Biochemist: The target is the ribonuclease VapC from Actinomycetes, and the binder is a nanobody, numbered sequentially along its chain.

Target sequence: MIGYLDTSAFVPLLIAEPSSEPCRRFWDDADVIVSSRLLYVETAAALAQARRMGRLSDETHTESLLLLDRMWSEIDVTEVDDDVVTRAAGLAHELALRGYDAVHCASAEQLNDEDVVAASGDQRLLDAWAELGMATFDTHGQSGHRSRSAAEPSAHDIERSPEAPR

Starting nanobody: QVQLQESGGGLVQAGGSLRLSCVASGRTFILKSAVWFRQAPGKERKFVAAILIGIIIYAESVKGRFTISRDNAKNTVHLQMNSLKPEDTAVYYCHSIDTVTGRFYWGKGTQVTVSS

Computed backbone of the complex, before any changes:
């Protein structure tokens, strides 16, 4: 399979989370791993926030950054070009996606291959991919979908961190 | 067989400069990304600076005074330390991951002593 993953499916590979085992299985099962250029900065930001929240020590934070760079070299990166941005803007409107989620949605869609499986822990992104007819992998154990947190829309921009169920 | 080795430490007066080096030994260990830590006597090991593929990060206490860089031809990472202060006195450690094996390594450290 061609595995596409967003930040919520990638961060559990770098730091221990309940979804770490299913994310590692997805990673190991893929013949090719694909993601957006945005993944690097989104992941660095999520790791920095985990450090500020006290979830990571200085040592574990820097080890996660070193591991980010190692695994980044194994990802086939899609660029955020004009075609992706234009499509993502439409998807953000039609499917009520935040900007980063809309970019991931468009980036996976443009691969346009029946072997693509798109992985996320974000239910809104999973639902959007399913609406587009794409195969998905829910990193939270395949139970279908999780209830979105109704209370935290603005925190969600930063908290697209893998620990923040919505 | 695989090791990180720091060099370039020493005694320097306040306001002076030192250049630390970290080199990876072993035929397969490519030093693409690295982190410097320091440990003062009786204190916890603290982050100093990191060089990653796309970004460089500094601890707030060293911003503007220290510069981290990489020499790929020599498989070496450097820490240029300018405007040194007595509070910079510590053992400086290089920390990295072997990109082939995924194993983390620490160097043995190099002593930096800044006299007032």
């Amino acid at each position: 399979m061609i595995g596409y993953l967003d930040t919520s499916a990638f961060v559990p590979l770098l730091i221990a989370e309940p979804s770490s085992e299913p994310c590692r299985r997805f990673w190991d099962d893929a013949d090719v791993i694909v993601s957006s250029r945005l993944l690097y900065v989104e992941t660095a930001a999520a790791l920095a926030q985990a450090r500020r929240m006290g979830r990571l020590s200085d040592e574990t934070h820097t080890e996660s950054l070193l591991l980010l760079d190692r695994m980044w070299s194994e990802i086939d990166v899609t660029e955020v070009d004009d075609d992706v941005v234009t499509r993502a803007a439409g998807l953000a409107h039609e499917l009520a996606l935040r900007g980063y989620d809309a970019v991931h949605c468009a980036s996976a869609e443009q691969l346009n291959d029946e072997d693509v499986v798109a992985a996320s822990g974000d239910q809104r992104l999973l639902d959007a991919w399913a609406e587009l007819g794409m195969a998905t992998f829910d990193t939270h154990g395949q139970s279908g979908h999780r209830s979105r947190s109704a209370a935290e829309p603005s925190a969600h921009d930063i908290e697209r961190s893998p620990e923040a169920p919505r | 067989q695989v090791q990180l080795q720091e060099s370039g430490g020493g005694l320097v007066q306040a306001g002076g400069s030192l250049r630390l080096s970290c080199v990876a030994s072993g035929r397969t260990f490519i030093l693409k990304s690295a982190v410097w830590f320091r440990q003062a006597p009786g204190k916890e090991r603290k982050f100093v600076a990191a060089i990653l593929i796309g970004i460089i990060i500094y601890a707030e206490s060293v911003k503007g005074r220290f510069t981290i860089s990489r020499d790929n031809a020599k498989n070496t990472v450097h820490l240029q330390m300018n405007s040194l202060k007595p509070e910079d006195t510590a053992v400086y450690y290089c920390h990295s991951i072997d990109t082939v094996t995924g194993r983390f390594y620490w160097g043995k450290g190099t002593q930096v002593t800044v006299s007032s």

Where does it sit?

Structural biologist: Mainly along the target's helical stretch from Asp58 to Ser73, where leucines lie among charged residues. Nothing here has been made or assayed; structures and binding effects alike are predictions. Each variant is compared with the parent, the best design so far.

Biochemist: What is expected from Phe29 to Asp with Gly54 to Phe?

Structural biologist: Likely improved binding, so this becomes the parent. In CDR2, Gly54 only grazes the target's Tyr40, whereas Phe54 rests against both Tyr40 and Trp72. Position 29 in CDR1 makes no lasting contact either way, so covering those aromatics is the likelier explanation.

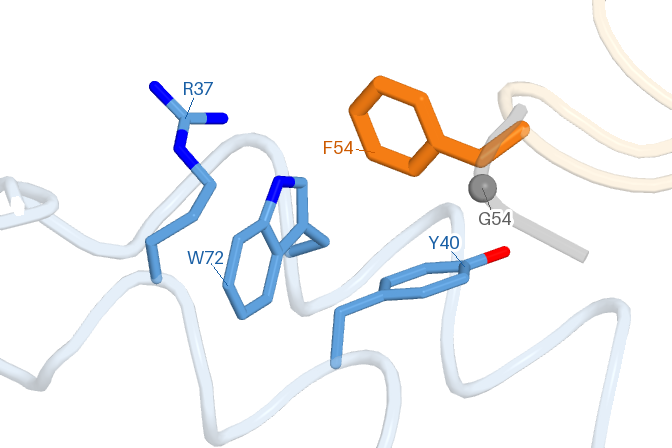
Gly54 to Phe beside Arg37, Tyr40 and Trp72, with the old side chain gray, the new orange and target residues blue. These views use one predicted model apiece and draw its polar contacts as dashes; the text goes by what most predictions agree on, which may be fewer bonds.

Biochemist: Do His95 to Trp, Val100 to Tyr and Phe104 to Lys strengthen binding?

Structural biologist: No, predicted binding is far weaker, with no reliable placement on the target. These CDR3 mutations remove His95's hydrogen bond to the target's Glu63 and Phe104's ring against Glu63 and Leu66; either loss could matter.

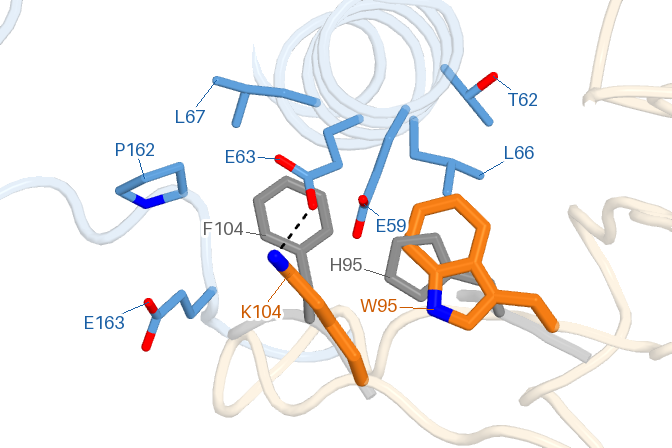
His95 to Trp and Phe104 to Lys near target Glu63 and Leu66.

Biochemist: Are Ile97 to Leu, Thr101 to Asp and Gly102 to Trp better or worse?

Structural biologist: Worse, by prediction. Leu97 keeps its neighbours and Trp102 reaches the target's Arg70 and Met71, but the binder shifts. Backbone hydrogen bonds from Thr99 and Val100 to Arg70 vanish, and a new one from Leu97 apparently fails to compensate.

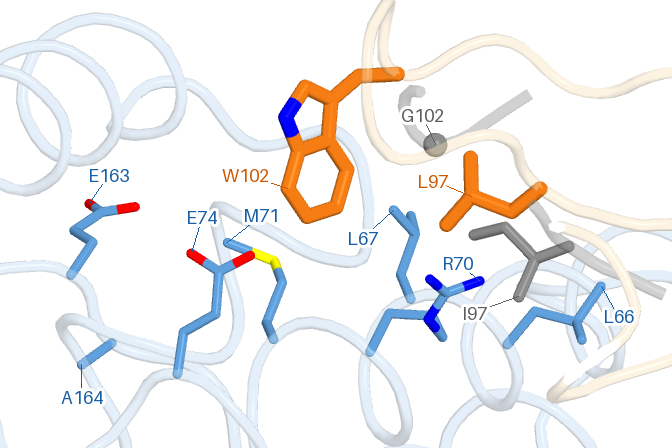
Ile97 to Leu and Gly102 to Trp near target Leu67, Arg70 and Met71.

Biochemist: Do Ile53 to Arg, Ile97 to Leu and Gly102 to Lys hurt or help?

Structural biologist: They are predicted to hurt badly. In the parent, Ile53 touches the target's Asp69, and Ile97 covers Leu66, Leu67 and Arg70. The variant has no trustworthy pose, so contacts cannot identify the cause.

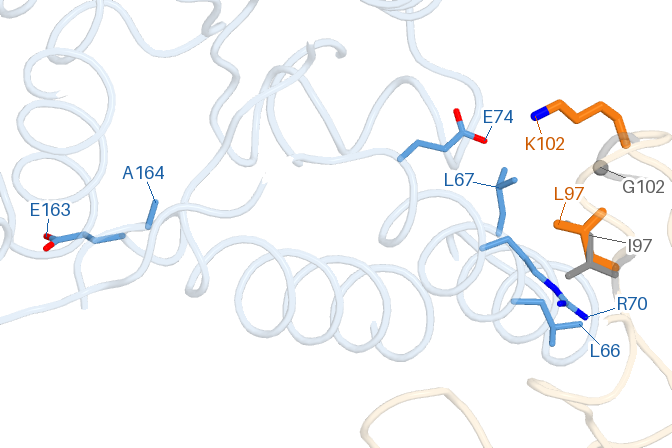
Ile97 to Leu and Gly102 to Lys near target Leu66, Leu67 and Arg70.

Biochemist: What about Ser33 to Pro with Val35 to Met, in CDR1?

Structural biologist: Likely severely impaired, again without a dependable pose. Proline cannot donate Ser33's hydrogen bond to the target's Asp69, and methionine may crowd the spot where Val35 meets Thr62 and Leu66.

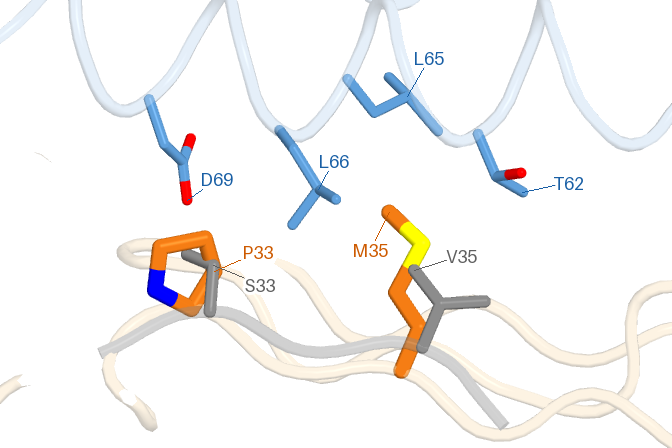
Ser33 to Pro and Val35 to Met near target Thr62, Leu66 and Asp69.

Biochemist: Does Phe54 to Met with Val100 to Ile tighten binding?

Structural biologist: No, predicted binding stays about the same, and the parent stands. Met54 keeps the target's Tyr40 but loses Trp72, so a ring seems optional here. Position 100 bonds to Arg70 through its backbone, which isoleucine preserves.

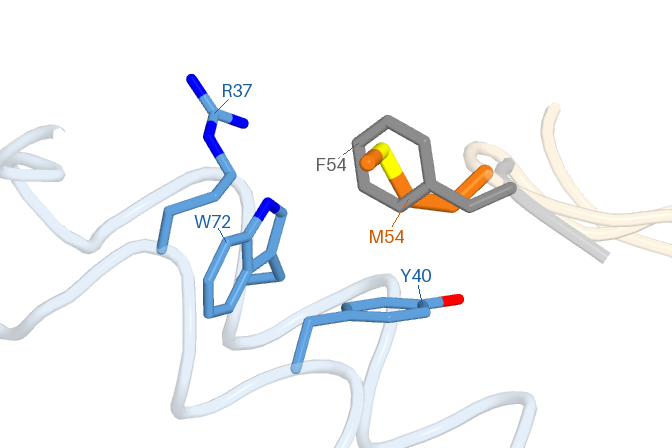
Phe54 to Met beside target Tyr40 and Trp72.

Biochemist: Where do Ser33 to Gly, Ile53 to Leu and Phe54 to Val leave us?

Structural biologist: About equal in the predictions. Leu53 contacts the target's Asp69 as isoleucine does, and Val54 retains Tyr40. Gly33 gives up the hydrogen bond to Asp69, suggesting that its loss alone does not explain the proline variant.

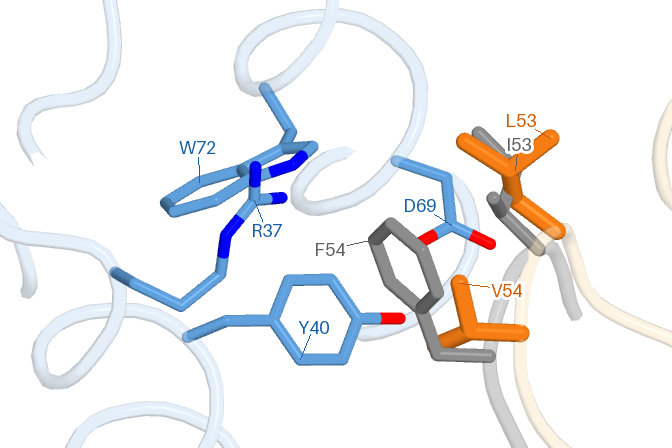
Ile53 to Leu and Phe54 to Val near target Tyr40, Asp69 and Trp72.

Biochemist: Does Phe54 to Ala with Thr101 to Glu help or hurt?

Structural biologist: It hurts greatly in the model, and the binder moves. Ala54 touches the target's Tyr40 but not Trp72, and Glu101 loses threonine's faint contact with Arg70. Alanine may cover too little, though both variants with an acid at 101 also shift and fare worse.

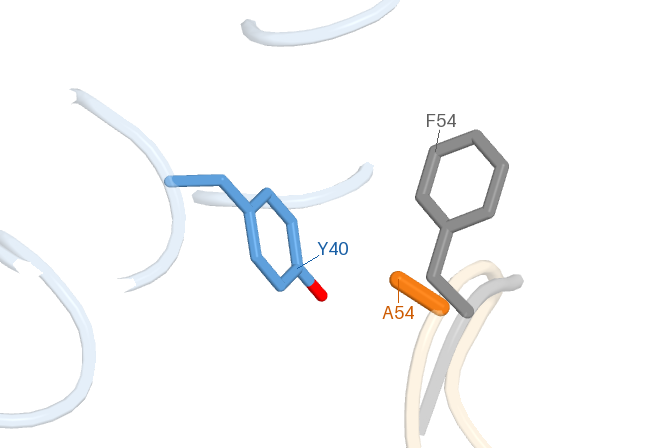
Phe54 to Ala beside target Tyr40, with the parent laid onto the new pose.

Biochemist: What is the forecast for Leu31 to Val, Ile53 to Arg and Ile55 to Phe?

Structural biologist: Likely improved, and all three carry forward. Arg53 keeps its backbone hydrogen bond to the target's Asp69, adds one to that residue's backbone and lies against Trp72. Phe55 reaches Tyr40 and Ala44, where isoleucine has no stable contact. Val31 makes none, so the gain probably comes from CDR2.

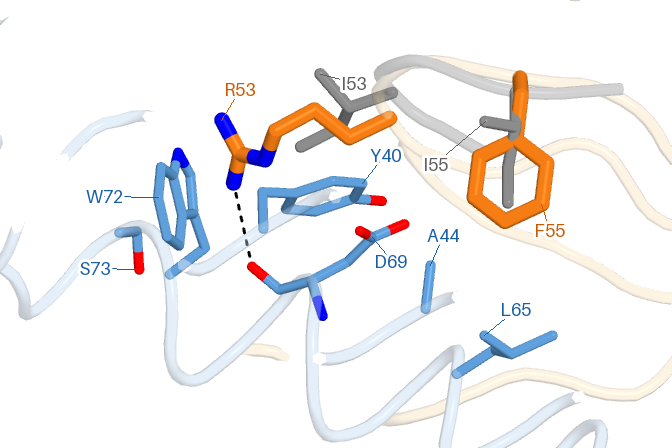
Ile53 to Arg and Ile55 to Phe near target Tyr40, Ala44, Asp69 and Trp72.

Biochemist: Do Ile30 to Asp, Leu52 to Tyr and Phe55 to Ile strengthen it?

Structural biologist: No, computed binding weakens. Tyr52 extends from the target's Leu65 to Leu66 and Asp69 and hydrogen-bonds to Thr62's backbone, but Ile55 loses Ala44, which may outweigh that. Position 30 stays out of contact.

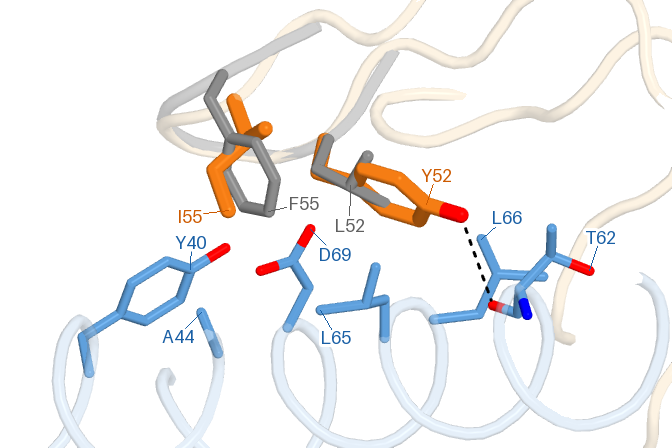
Leu52 to Tyr and Phe55 to Ile near target Ala44, Thr62 and Leu65.

Biochemist: Better or worse with Phe54 to Leu, Ile97 to His and Asp98 to Glu?

Structural biologist: Predicted worse. Leu54 loses the target's Trp72, and His97 puts a polar ring against Leu66 and Leu67, plausibly a poor match. The binder shifts, costing Arg53 its Trp72 contact and extra hydrogen bond, and Thr99 its bond to Arg70.

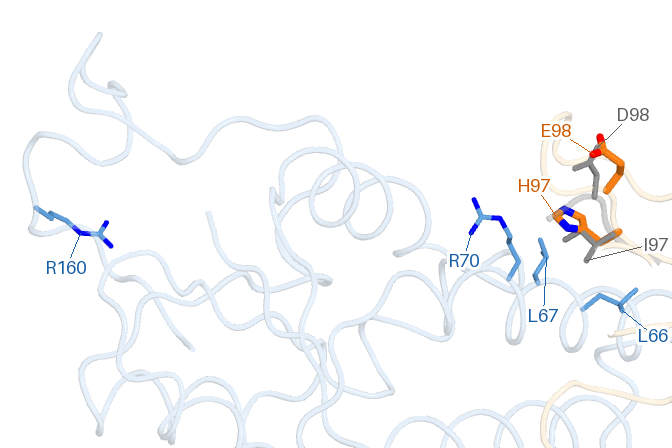
Ile97 to His and Asp98 to Glu near target Leu66, Leu67 and Arg70.

Biochemist: Does Phe55 to His with Thr99 to Leu hurt or help?

Structural biologist: It is expected to hurt. Leu99 keeps the backbone bond to the target's Arg70 and adds packing, but the smaller, more polar His55 loses Ala44. That again suggests phenylalanine's reach matters.

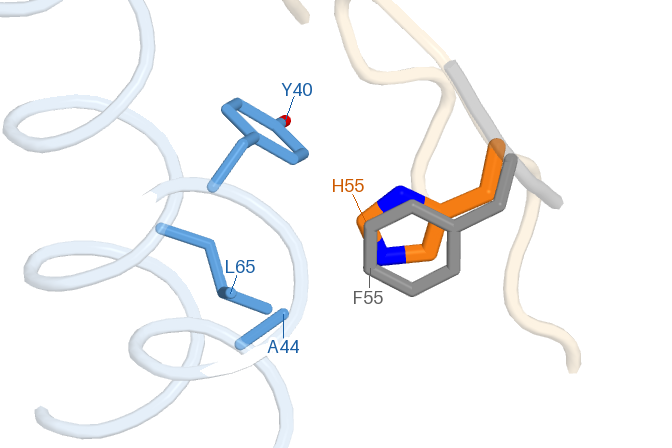
Phe55 to His near target Tyr40 and Ala44.

Biochemist: How do Phe55 to Leu, Thr99 to Ser and Phe104 to Pro compare?

Structural biologist: Likely much impaired. Leu55 merely brushes the target's Tyr40 and Ala44, Ser99 loses the bond to Arg70, and Pro104 abandons Glu63, Leu66 and Arg160. Three anchors loosen together, so the blame cannot be divided.

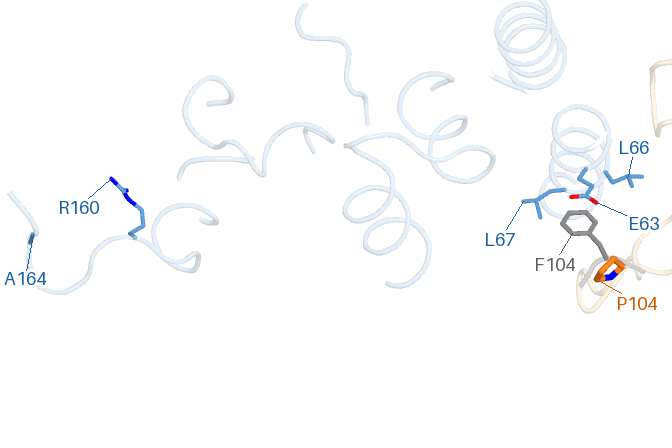
Phe104 to Pro near target Glu63, Leu66 and Arg160.

Biochemist: Does Arg103 to Lys with Phe104 to Tyr strengthen binding?

Structural biologist: No, modelled binding hardly changes. Tyr104 still covers the target's Glu63 and Leu66, trading the Arg160 contact for a hydrogen bond to Glu63's backbone. Neither residue at 103 engages the target steadily.

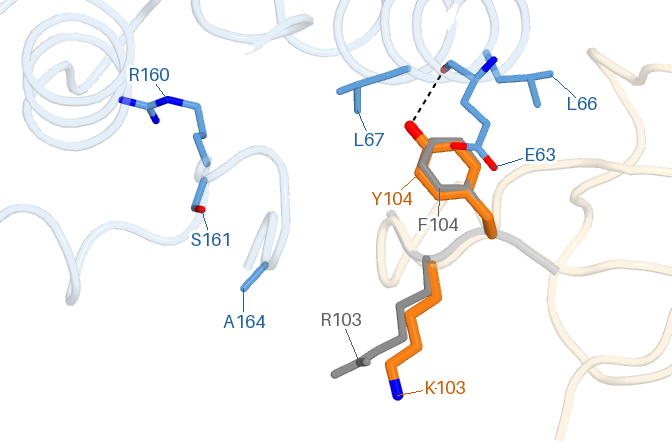
Arg103 to Lys and Phe104 to Tyr near target Glu63, Leu66 and Arg160.

Biochemist: Are Phe54 to Tyr, Ser96 to Ala and Phe104 to Leu better or worse?

Structural biologist: Neither; predicted binding looks level, so the parent stays. Tyr54 adds hydrogen bonds to the target's Arg37 and Trp72, perhaps only replacing bonds to water. Position 96 stays marginal, and Leu104 still covers Glu63 and Leu66, suggesting that a sizeable nonpolar group suffices there.

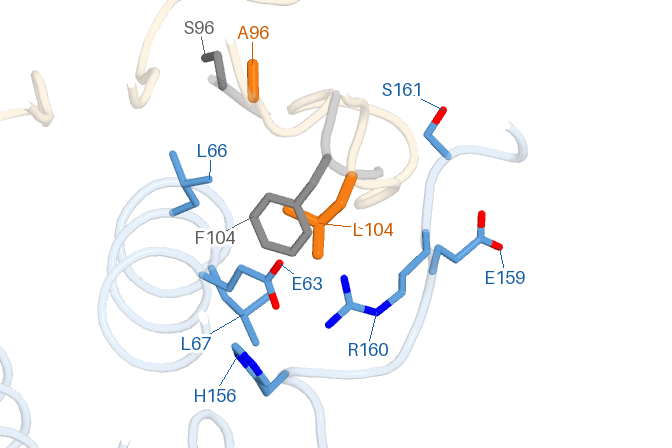
Ser96 to Ala and Phe104 to Leu near target Glu63 and Leu66.

Biochemist: Do Ala34 to Arg, Leu52 to Phe and Thr99 to Gly help or hurt?

Structural biologist: They are predicted to help, giving a new parent. Leu52 touches only the target's Leu65, while Phe52 spans Thr62, Leu65 and Leu66, and Arg53 now also meets Tyr40. Gly99 keeps the backbone bond to Arg70, and position 34 still just skims Leu66. Broader nonpolar packing at 52 is a plausible cause, though not isolated.

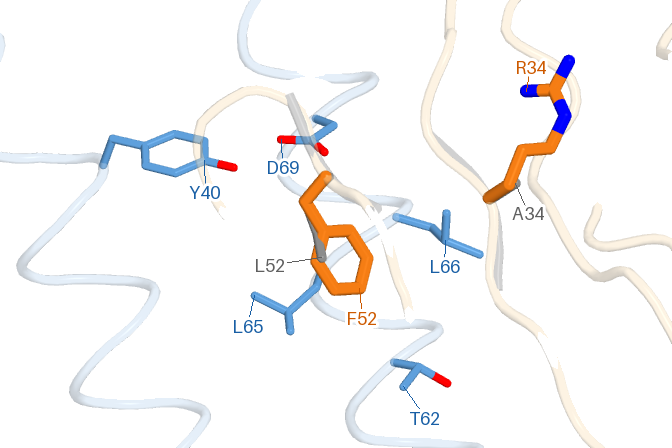
Ala34 to Arg and Leu52 to Phe near target Thr62, Leu65 and Leu66.

Biochemist: What is expected of Arg53 to Ile, Ile97 to Leu and Phe104 to His?

Structural biologist: Likely far weaker binding. Ile53 loses the target's Tyr40, Trp72 and the extra bond to Asp69. Leu97 loses Arg70, His104 loses Leu66, and the unchanged His95 lets go of Glu63. Both CDR2 and CDR3 appear to loosen.

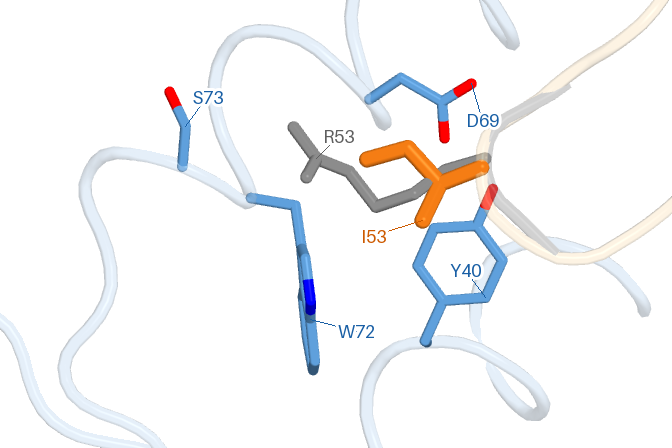
Arg53 to Ile near target Tyr40, Asp69 and Trp72.

Biochemist: Does Phe52 to Trp with Gly102 to Val strengthen binding?

Structural biologist: No, predicted binding falls sharply, and no credible pose emerges. Tryptophan may be too large against the target's Thr62, Leu65 and Leu66, or CDR3 may need glycine's flexibility at 102, beside Arg70.

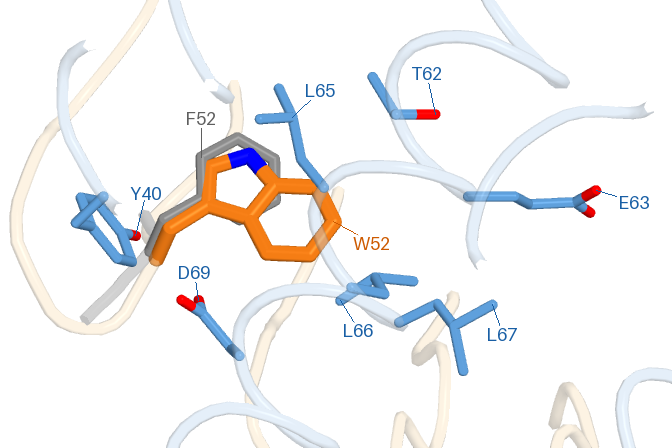
Phe52 to Trp near target Thr62, Leu65 and Leu66, with the variant laid onto the parent's pose.

Biochemist: Which design is best overall?

Structural biologist: The one carrying Asp29, Val31, Arg34, Phe52, Arg53, Phe54, Phe55 and Gly99. It is predicted to bind far better than the start, with a confidently modelled interface.

Final sequence: QVQLQESGGGLVQAGGSLRLSCVASGRTDIVKSRVWFRQAPGKERKFVAAIFRFFIIYAESVKGRFTISRDNAKNTVHLQMNSLKPEDTAVYYCHSIDGVTGRFYWGKGTQVTVSS

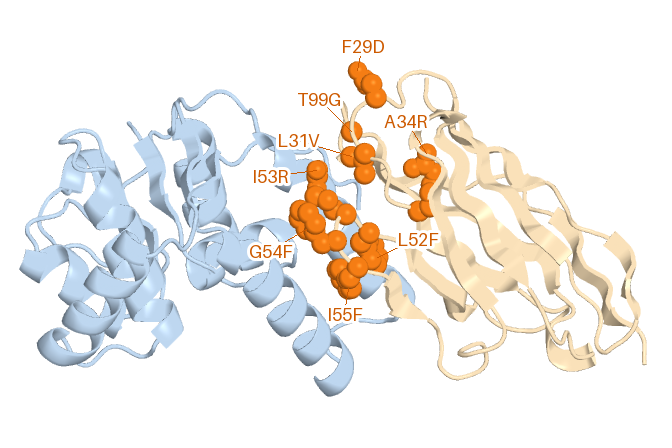
The final complex, target pale blue and binder pale orange, with side chains that differ from the start as orange spheres.

Biochemist: So what does this target want from a binder?

Structural biologist: The predictions favor broad nonpolar coverage from CDR2: Phe52 on the target's Thr62, Leu65 and Leu66, Phe55 reaching Tyr40 and Ala44, and an aromatic or medium nonpolar residue at 54 on Tyr40. Arg53 suits the space by Asp69 and Trp72, offering both packing and hydrogen bonding.

In CDR3, they favor His95 bonded to the target's Glu63, Ile97 over Leu66 and Leu67, backbone bonds from 99 and 100 to Arg70, and phenylalanine, tyrosine or leucine at 104. Binder Val35 and framework Phe37, Phe47 and Trp106 complete the interface along the helix.

Avoid smaller residues at 55, acids at 101, replacing Ile97 or Gly102, tryptophan at 52 or 95, and Pro33 with Met35. Each appears only alongside other mutations, so these are cautions drawn from combinations.